Editing a nanobody against a Myxococcota cupin

The target is a cupin domain-containing protein from Myxococcota, or possibly one domain of it: MQIGHGPPSRRQAMFGGHGEVLVWDLLAGQPAAPFTSVLSCVLEAGGHVGRHVQQRDSEIVVGLTGCGEATVDGRAQPFGPGTVVFLPFRSTLELRNERADAPLRYLIVKATPAASEPKPAPARDDEPPER

The starting binder is a nanobody: EVQLQESGGGLVQAGGSLRLSCAASGRTSSINWMGWFRQAPGKEREFVAEIIVRFGITYYADSVKGRFTISRDNAKNTVYLQMNSLKPEDTAVYYCAARLRGGGGELYWGQGTQVTVSS

Predicted complex (target, then binder):
């Protein structure tokens, strides 16, 4: 598998945000338990992935290039190269690409959640289902 | 909505300095990003500098790195562009821009201020 191989999925205004996200599914349906997805993503300059809940999996998001903001369970932090964000099952994520002149590139790894890990209460529960 | 007003443009000799200002008014508490663009005659508007308001992080176009500095005065809702070691190639109309956190990513623009660098 290789980042950028093949055509991406193109998504607009994800989870009530704005702007385009390009998504490559690097597993492409191949079995890789306990991992359920490995995604390469590009959020366009100024783009916004709205707040959403991790409804099926735990998730790790790894910043590759660019500069943005990740908000996890209502707490904002800088997000860029080398940033690693862990999202337990049912936590919330929101991403913004703050740059006007550069894309935000990141990887998402999803895995089957640990059976007994409770999640802190989310800030809001009225968001659209996660992707 | 937000209104932006630039000032500080003018005529300066190569090697000189100017400081541009951009005063924001309206719903300024929602501003999450501010920046400067420029447009020379016959060219497309190009990025110059930006500041990410929440974290104070700045970025610059390669052509201006080391010569230009963007800064922000939160109390006055004003962003500045300090331009040093000016070159004739820096001649352009300079535009301030802002983005609001709750909007659809749209940039609000000022009217522009002319900077002319003579050799």

The site combines target strands, carrying E69, A76, Q77, P78 and R96, with loops carrying H18, C67 and the stretch from E98 to D101. Numbering is sequential along each chain, with no antibody scheme, and both chains have an R99. Every structure and outcome here is a computed prediction, with no lab measurement behind it. Each variant is built on the best design so far, the incumbent.

1. Binder G103, in CDR3, grazes target H18. Should G103T count as a downgrade? Yes, a predicted downgrade. Threonine also only grazes H18, and the backbone hydrogen bond from binder R101 to target R96 disappears. The loop may need glycine's flexibility here.

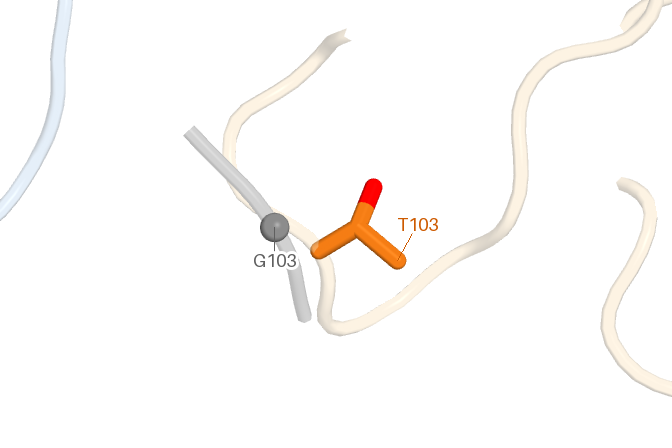
G103T, with no target residue near enough to draw; close-ups show old side chains in gray, new ones in orange and target residues in blue. Here and below, any dashes link polar atoms that lie close in one sampled model; a bond that most other predictions lack is treated as absent in the text.

2. Binder R54, in CDR2, forms a salt bridge with target E69, while G103 skims target H18. Suppose we introduce R54P+G103R: what happens to binding? It probably weakens sharply. Proline makes no lasting contact, binder F55 leaves E69, and R103 still only skims H18. The backbone bond to target R96 goes again, so both edits may contribute.

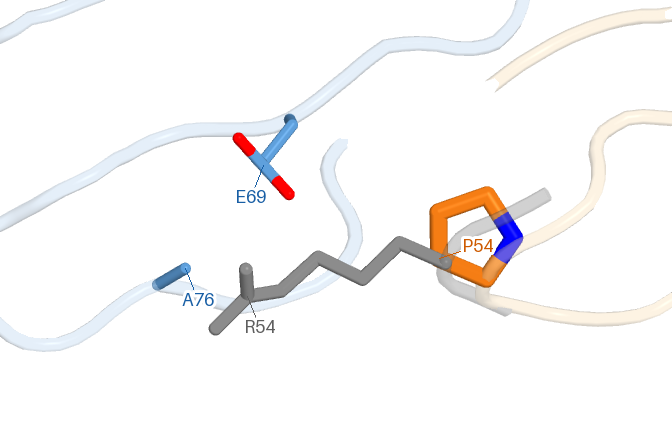
R54P beside target E69 and A76.

3. In CDR2, binder E50 pairs with target R99 and bonds to the A100 backbone, while F55 rests on target E69, Q77 and P78. In CDR3, the R101 backbone bonds to target R96, and G105 brushes target H18 and G46. Is E50D+F55L+R101Q+G105F a better binder? No, it is predicted to be far poorer. It cannot be placed reliably on the target, so contacts cannot tell us which edit matters.

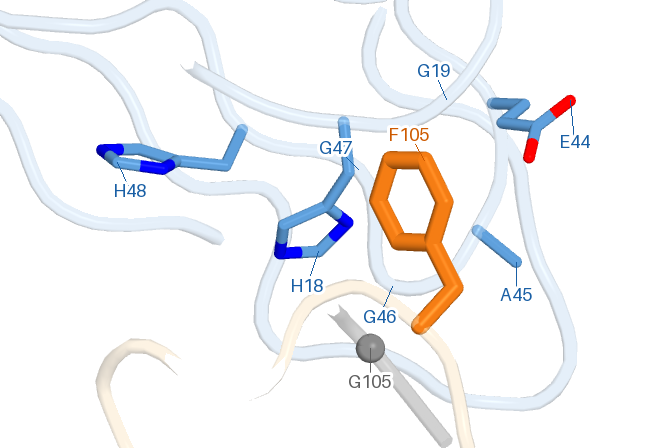
G105F, overlaid on the incumbent's pose, near target H18, A45 and G46.

4. Binder F55 covers target E69, Q77 and P78, and the backbone of G104, in CDR3, bonds to target H18. Any binding benefit from F55V+G104Y? None: it is a severe predicted liability, with no dependable binding arrangement. Valine may cover too little, or tyrosine may crowd the loop.

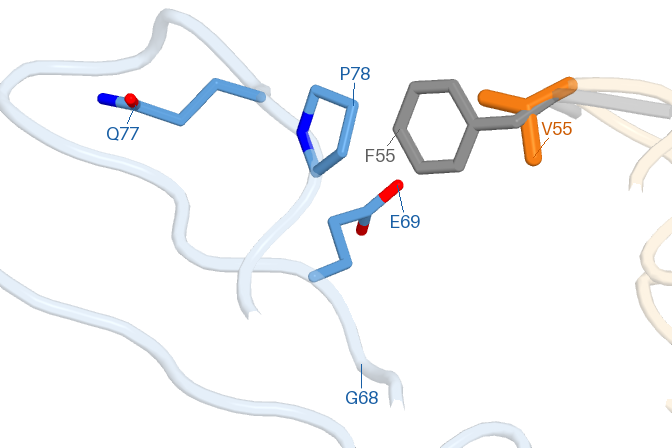
F55V, overlaid on the incumbent's pose, with target E69, Q77 and P78.

5. Binder W33, in CDR1, bonds to the target's E98 backbone and leans on A100, while F55 lies against target E69, Q77 and P78. What does W33M+F55W do to affinity? It raises predicted affinity, and this variant becomes the incumbent. W55 keeps the old contacts, reaches target A76 and hydrogen-bonds to E69. M33 gives up the backbone bond but holds A100, now joined by framework residues F37 and F47. Binder I52 and I57 lose target C67. The larger ring at 55 may help, as may a slimmer residue at 33, but their effects cannot be separated.

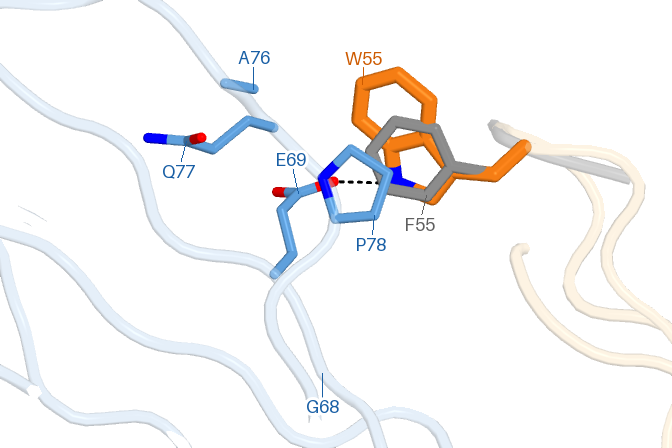
F55W against target E69, A76, Q77 and P78.

6. Binder Y59, in CDR2, lies against target C67 and R99, and L107, in CDR3, just reaches target A100. Is Y59P+L107G a step down? Yes, a predicted step down. The binder shifts: P59 meets target D101, G107 has no stable contact, and M33 loses target A100. Binder E50 also ends up near D101, so repulsion between the acids may compound the lost packing.

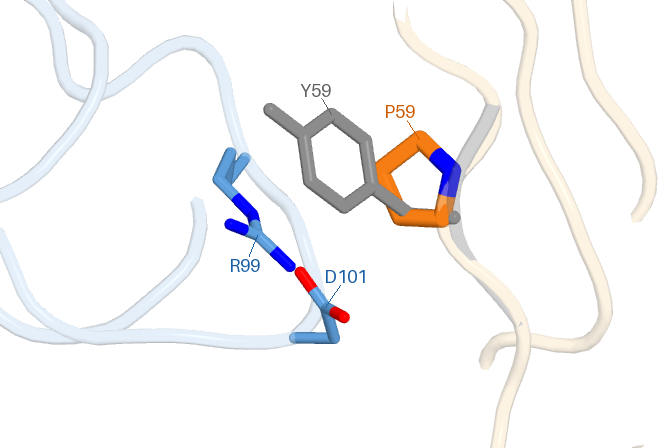
Y59P with target R99 and D101, the old binder overlaid on the new pose.

7. In CDR2, binder I52 rests against target R99, and I57 grazes target P78. If we make I52E+I57L, how does binding respond? It probably weakens greatly, and no trustworthy placement emerges. A charge at 52 may be costly in a snug spot close to binder E50 and target E98, though that edit is not tested alone.

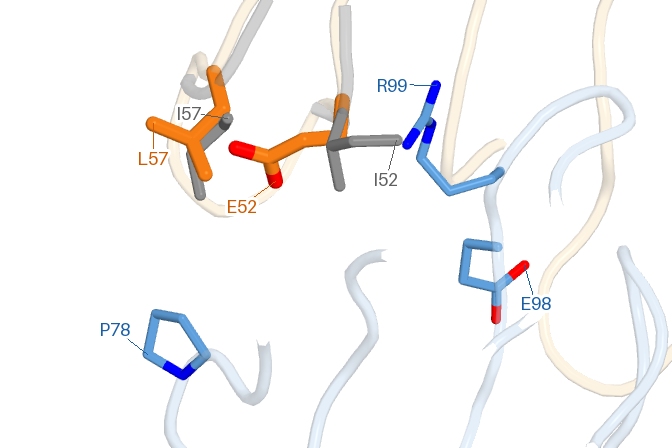
I52E+I57L, overlaid on the incumbent's pose, with target P78, E98 and R99.

8. Binder N32, in CDR1, touches target E98 but no longer hydrogen-bonds to it as in the starting design. Does N32S make a better binder? Yes, it is predicted to be better and becomes the incumbent. Serine keeps the contact and adds a hydrogen bond to E98. Its short side chain probably places a hydroxyl at a comfortable distance from the acid.

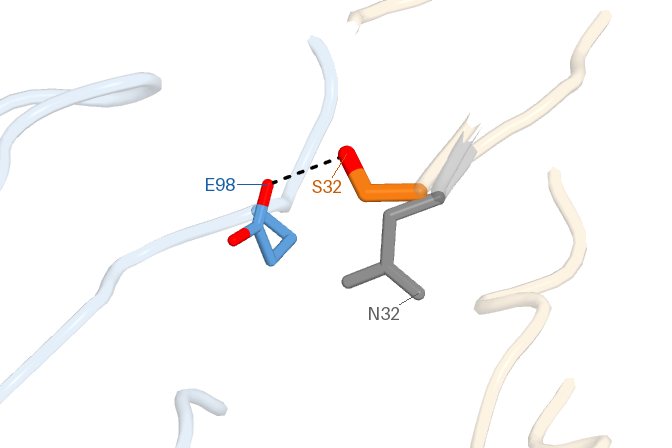
N32S beside target E98.

9. Binder W55 bonds to target E69 and covers A76 through P78. Binder R101 now forms a salt bridge with E69, while lying against the similarly charged target R96. Is anything gained from W55R+R101Y? No, modelled binding suffers badly. R55 keeps P78, bonds to the target's G68 backbone and pairs with E98, which binder S32 loses. Y101 only skims E69 and E98. Arginine may be competing with serine for E98 while covering less of the strand.

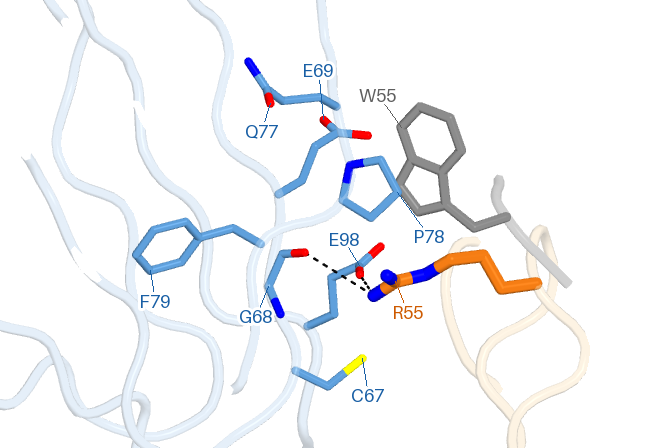
W55R among target G68, E69, P78 and E98.

10. Binder I52 contacts target R99, W55 spans target E69 and A76 through P78, and I57 now rests on P78. G102, in CDR3, has no regular partner. How does I52L+W55F+I57L+G102D affect affinity? Predicted affinity is about unchanged, so the incumbent stays. L52 keeps target R99, F55 keeps the packing without the hydrogen bond, L57 loosens, and D102 forms a salt bridge with target R96. Gains and losses may cancel.

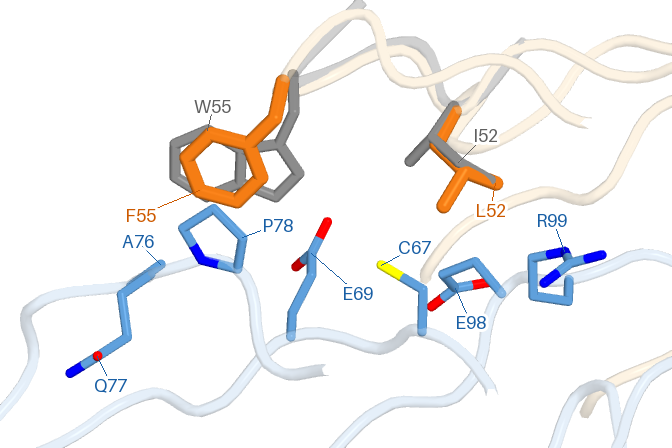
W55F and I52L with target C67, E69, P78 and R99.

11. Binder I52 sits against target R99. Is I52L alone a downgrade? No, it is essentially a lateral move in the prediction, and is not kept. Leucine adds contact with target C67, but the two similar hydrophobic side chains seem interchangeable here.

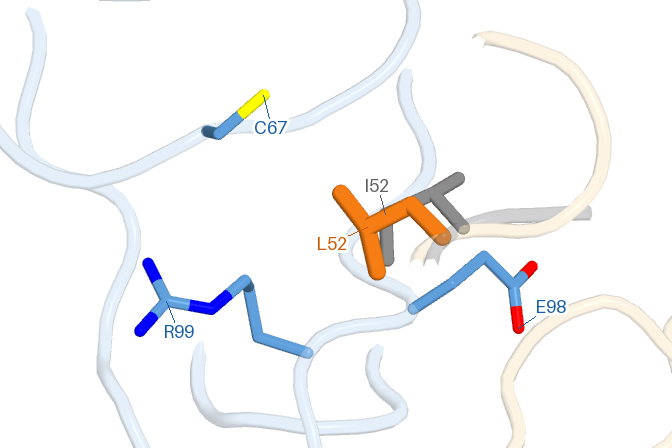
I52L with target C67, E98 and R99.

12. Binder R99, in CDR3, contacts target G46 and E98 and hydrogen-bonds to the target backbone from E98 to A100. Binder Y59 leans on target C67 and R99, G105 brushes target H18 and G46, and L107 brushes target A100. What would Y59R+R99S+G105P+L107V do to binding? It would probably weaken it drastically. No reliable complex emerges. Serine is likely too short to replace arginine's backbone bonds, though any of the edits could contribute.

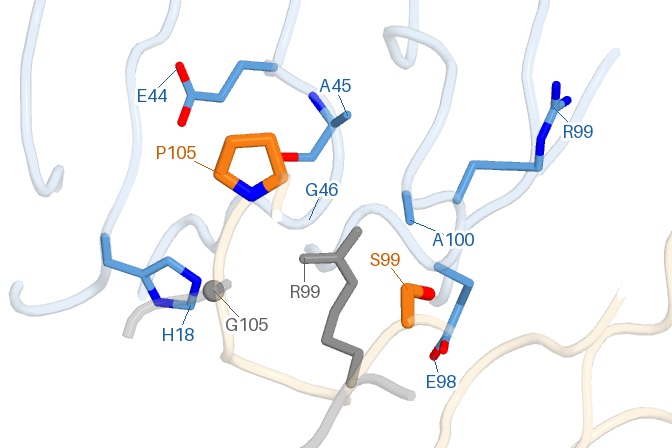
Binder edits R99S and G105P near target H18, G46, E98 and A100.

13. Binder M33 touches target A100, W55 covers the target's E69 and P78 patch, and Y59 meets target C67 and R99. Binder R99 grips the target's loop backbone. Does M33R+W55L+Y59M+R99Y bind better than the incumbent? No, it is expected to bind far more poorly. Its position on the target is uncertain, and with so many contact residues replaced, no single cause stands out.

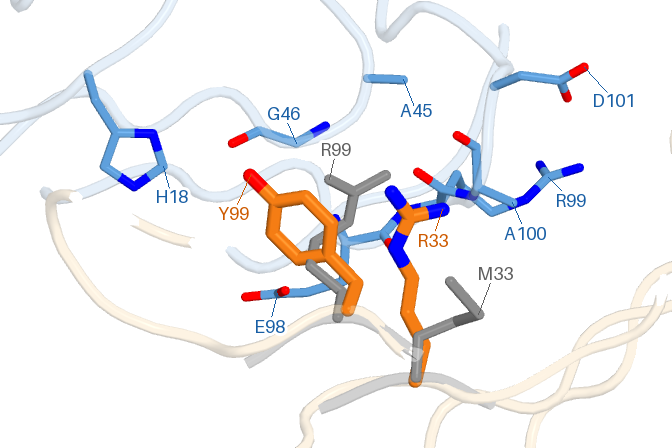
Binder edits R99Y and M33R, overlaid on the incumbent's pose, near target G46, E98 and A100.

14. Binder G102 has no consistent contact with the target. Any benefit from G102D alone? No predicted benefit and no harm, so the incumbent stands. Aspartate finds no lasting partner either, suggesting that its salt bridge in variant 10 depends on the accompanying edits or forms only marginally.

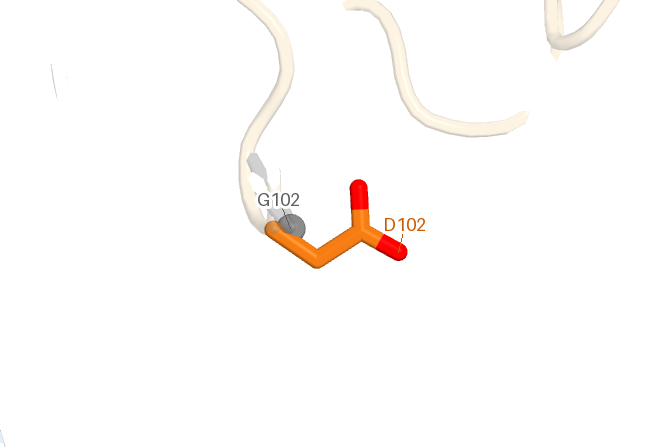
G102D, with no target residue close enough to show.

15. Binder I52 touches target R99, and W55 bonds to target E69 while covering A76 through P78. Binder R101 pairs with E69 beside target R96, and E106, also in CDR3, has no stable contact. What does I52L+W55F+R101Y+E106K do to affinity? It raises computed affinity, making this the incumbent. Y101 hydrogen-bonds to E69 and nestles against target E69, R96 and E98. F55 keeps A76 through P78 but leaves E69, L52 adds target C67, and K106 stays unengaged. Binder R54 gains target A76, and I57 regains C67. Tyrosine plausibly helps by engaging E69 without repelling R96. It is never tested alone, however, and its loose fit in variant 9 suggests that it depends on its neighbors.

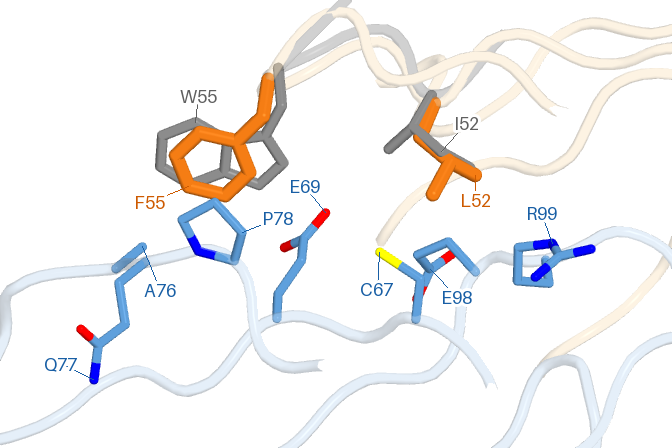
W55F and I52L with target C67, A76, Q77, P78 and R99.

16. Binder S32 bonds to target E98, and I57 rests on target C67 and P78. Binder G104 and L107 lightly touch target H18 and A100, respectively. Should S32G+I57V+G104A+L107M be considered a downgrade? Yes, a predicted downgrade. G32 loses the hydrogen bond, V57 only grazes C67, and A104 still just skims H18. M107 settles against A100 and binder M33 gains E98, but these gains apparently fail to offset the losses.

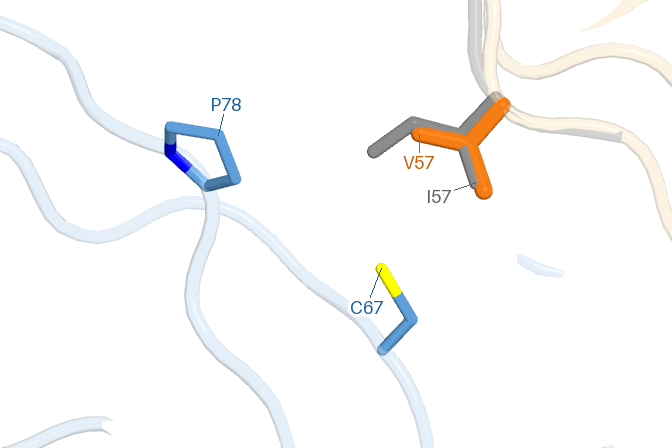
I57V beside target C67 and P78.

The best design is variant 15, which carries N32S+W33M+I52L+R101Y+E106K relative to the start, with position 55 back to phenylalanine. It is predicted to bind far better than the starting nanobody, and its interface is modelled with confidence.

Its sequence is: EVQLQESGGGLVQAGGSLRLSCAASGRTSSISMMGWFRQAPGKEREFVAEILVRFGITYYADSVKGRFTISRDNAKNTVYLQMNSLKPEDTAVYYCAARLYGGGGKLYWGQGTQVTVSS

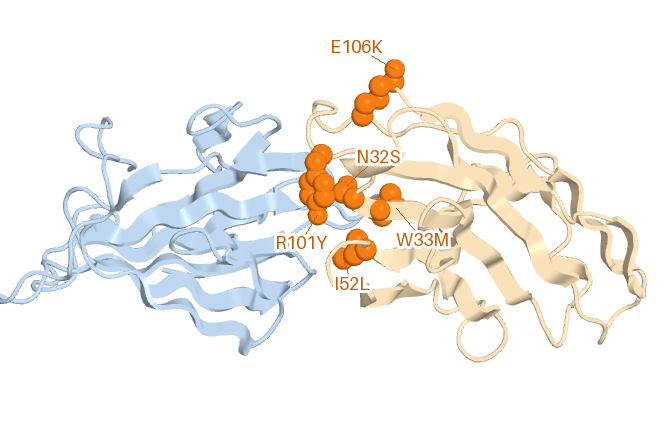
The final complex, with the target in pale blue, the binder in pale orange and side chains that differ from the start as orange spheres.

What does this target want from a binder? The predictions favor a close grip on its E98 to A100 loop. Binder R99 bonds to that backbone, E50 pairs with target R99, and hydrophobic M33, F37 and F47 gather around target A100. A small hydrogen-bond donor at binder position 32 suits target E98, and serine there is the only improvement traced to a single edit.

Nearby, the predictions favor an aromatic ring at binder position 55 over target A76 through P78, and arginine at 54 opposite target E69. Leucine or isoleucine at 52, isoleucine at 57 and tyrosine at 59 cover the surface around target C67 and R99. Alongside F55, a neutral tyrosine at 101 fits among the target's mixed charges.

They disfavor proline at binder positions 54 and 59, an acid at 52, nonaromatic residues at 55 and replacement of binder R99, although all of these warnings come from combined edits. Position 103 is best left as glycine: even a residue that hardly meets the target may shape the loop that does.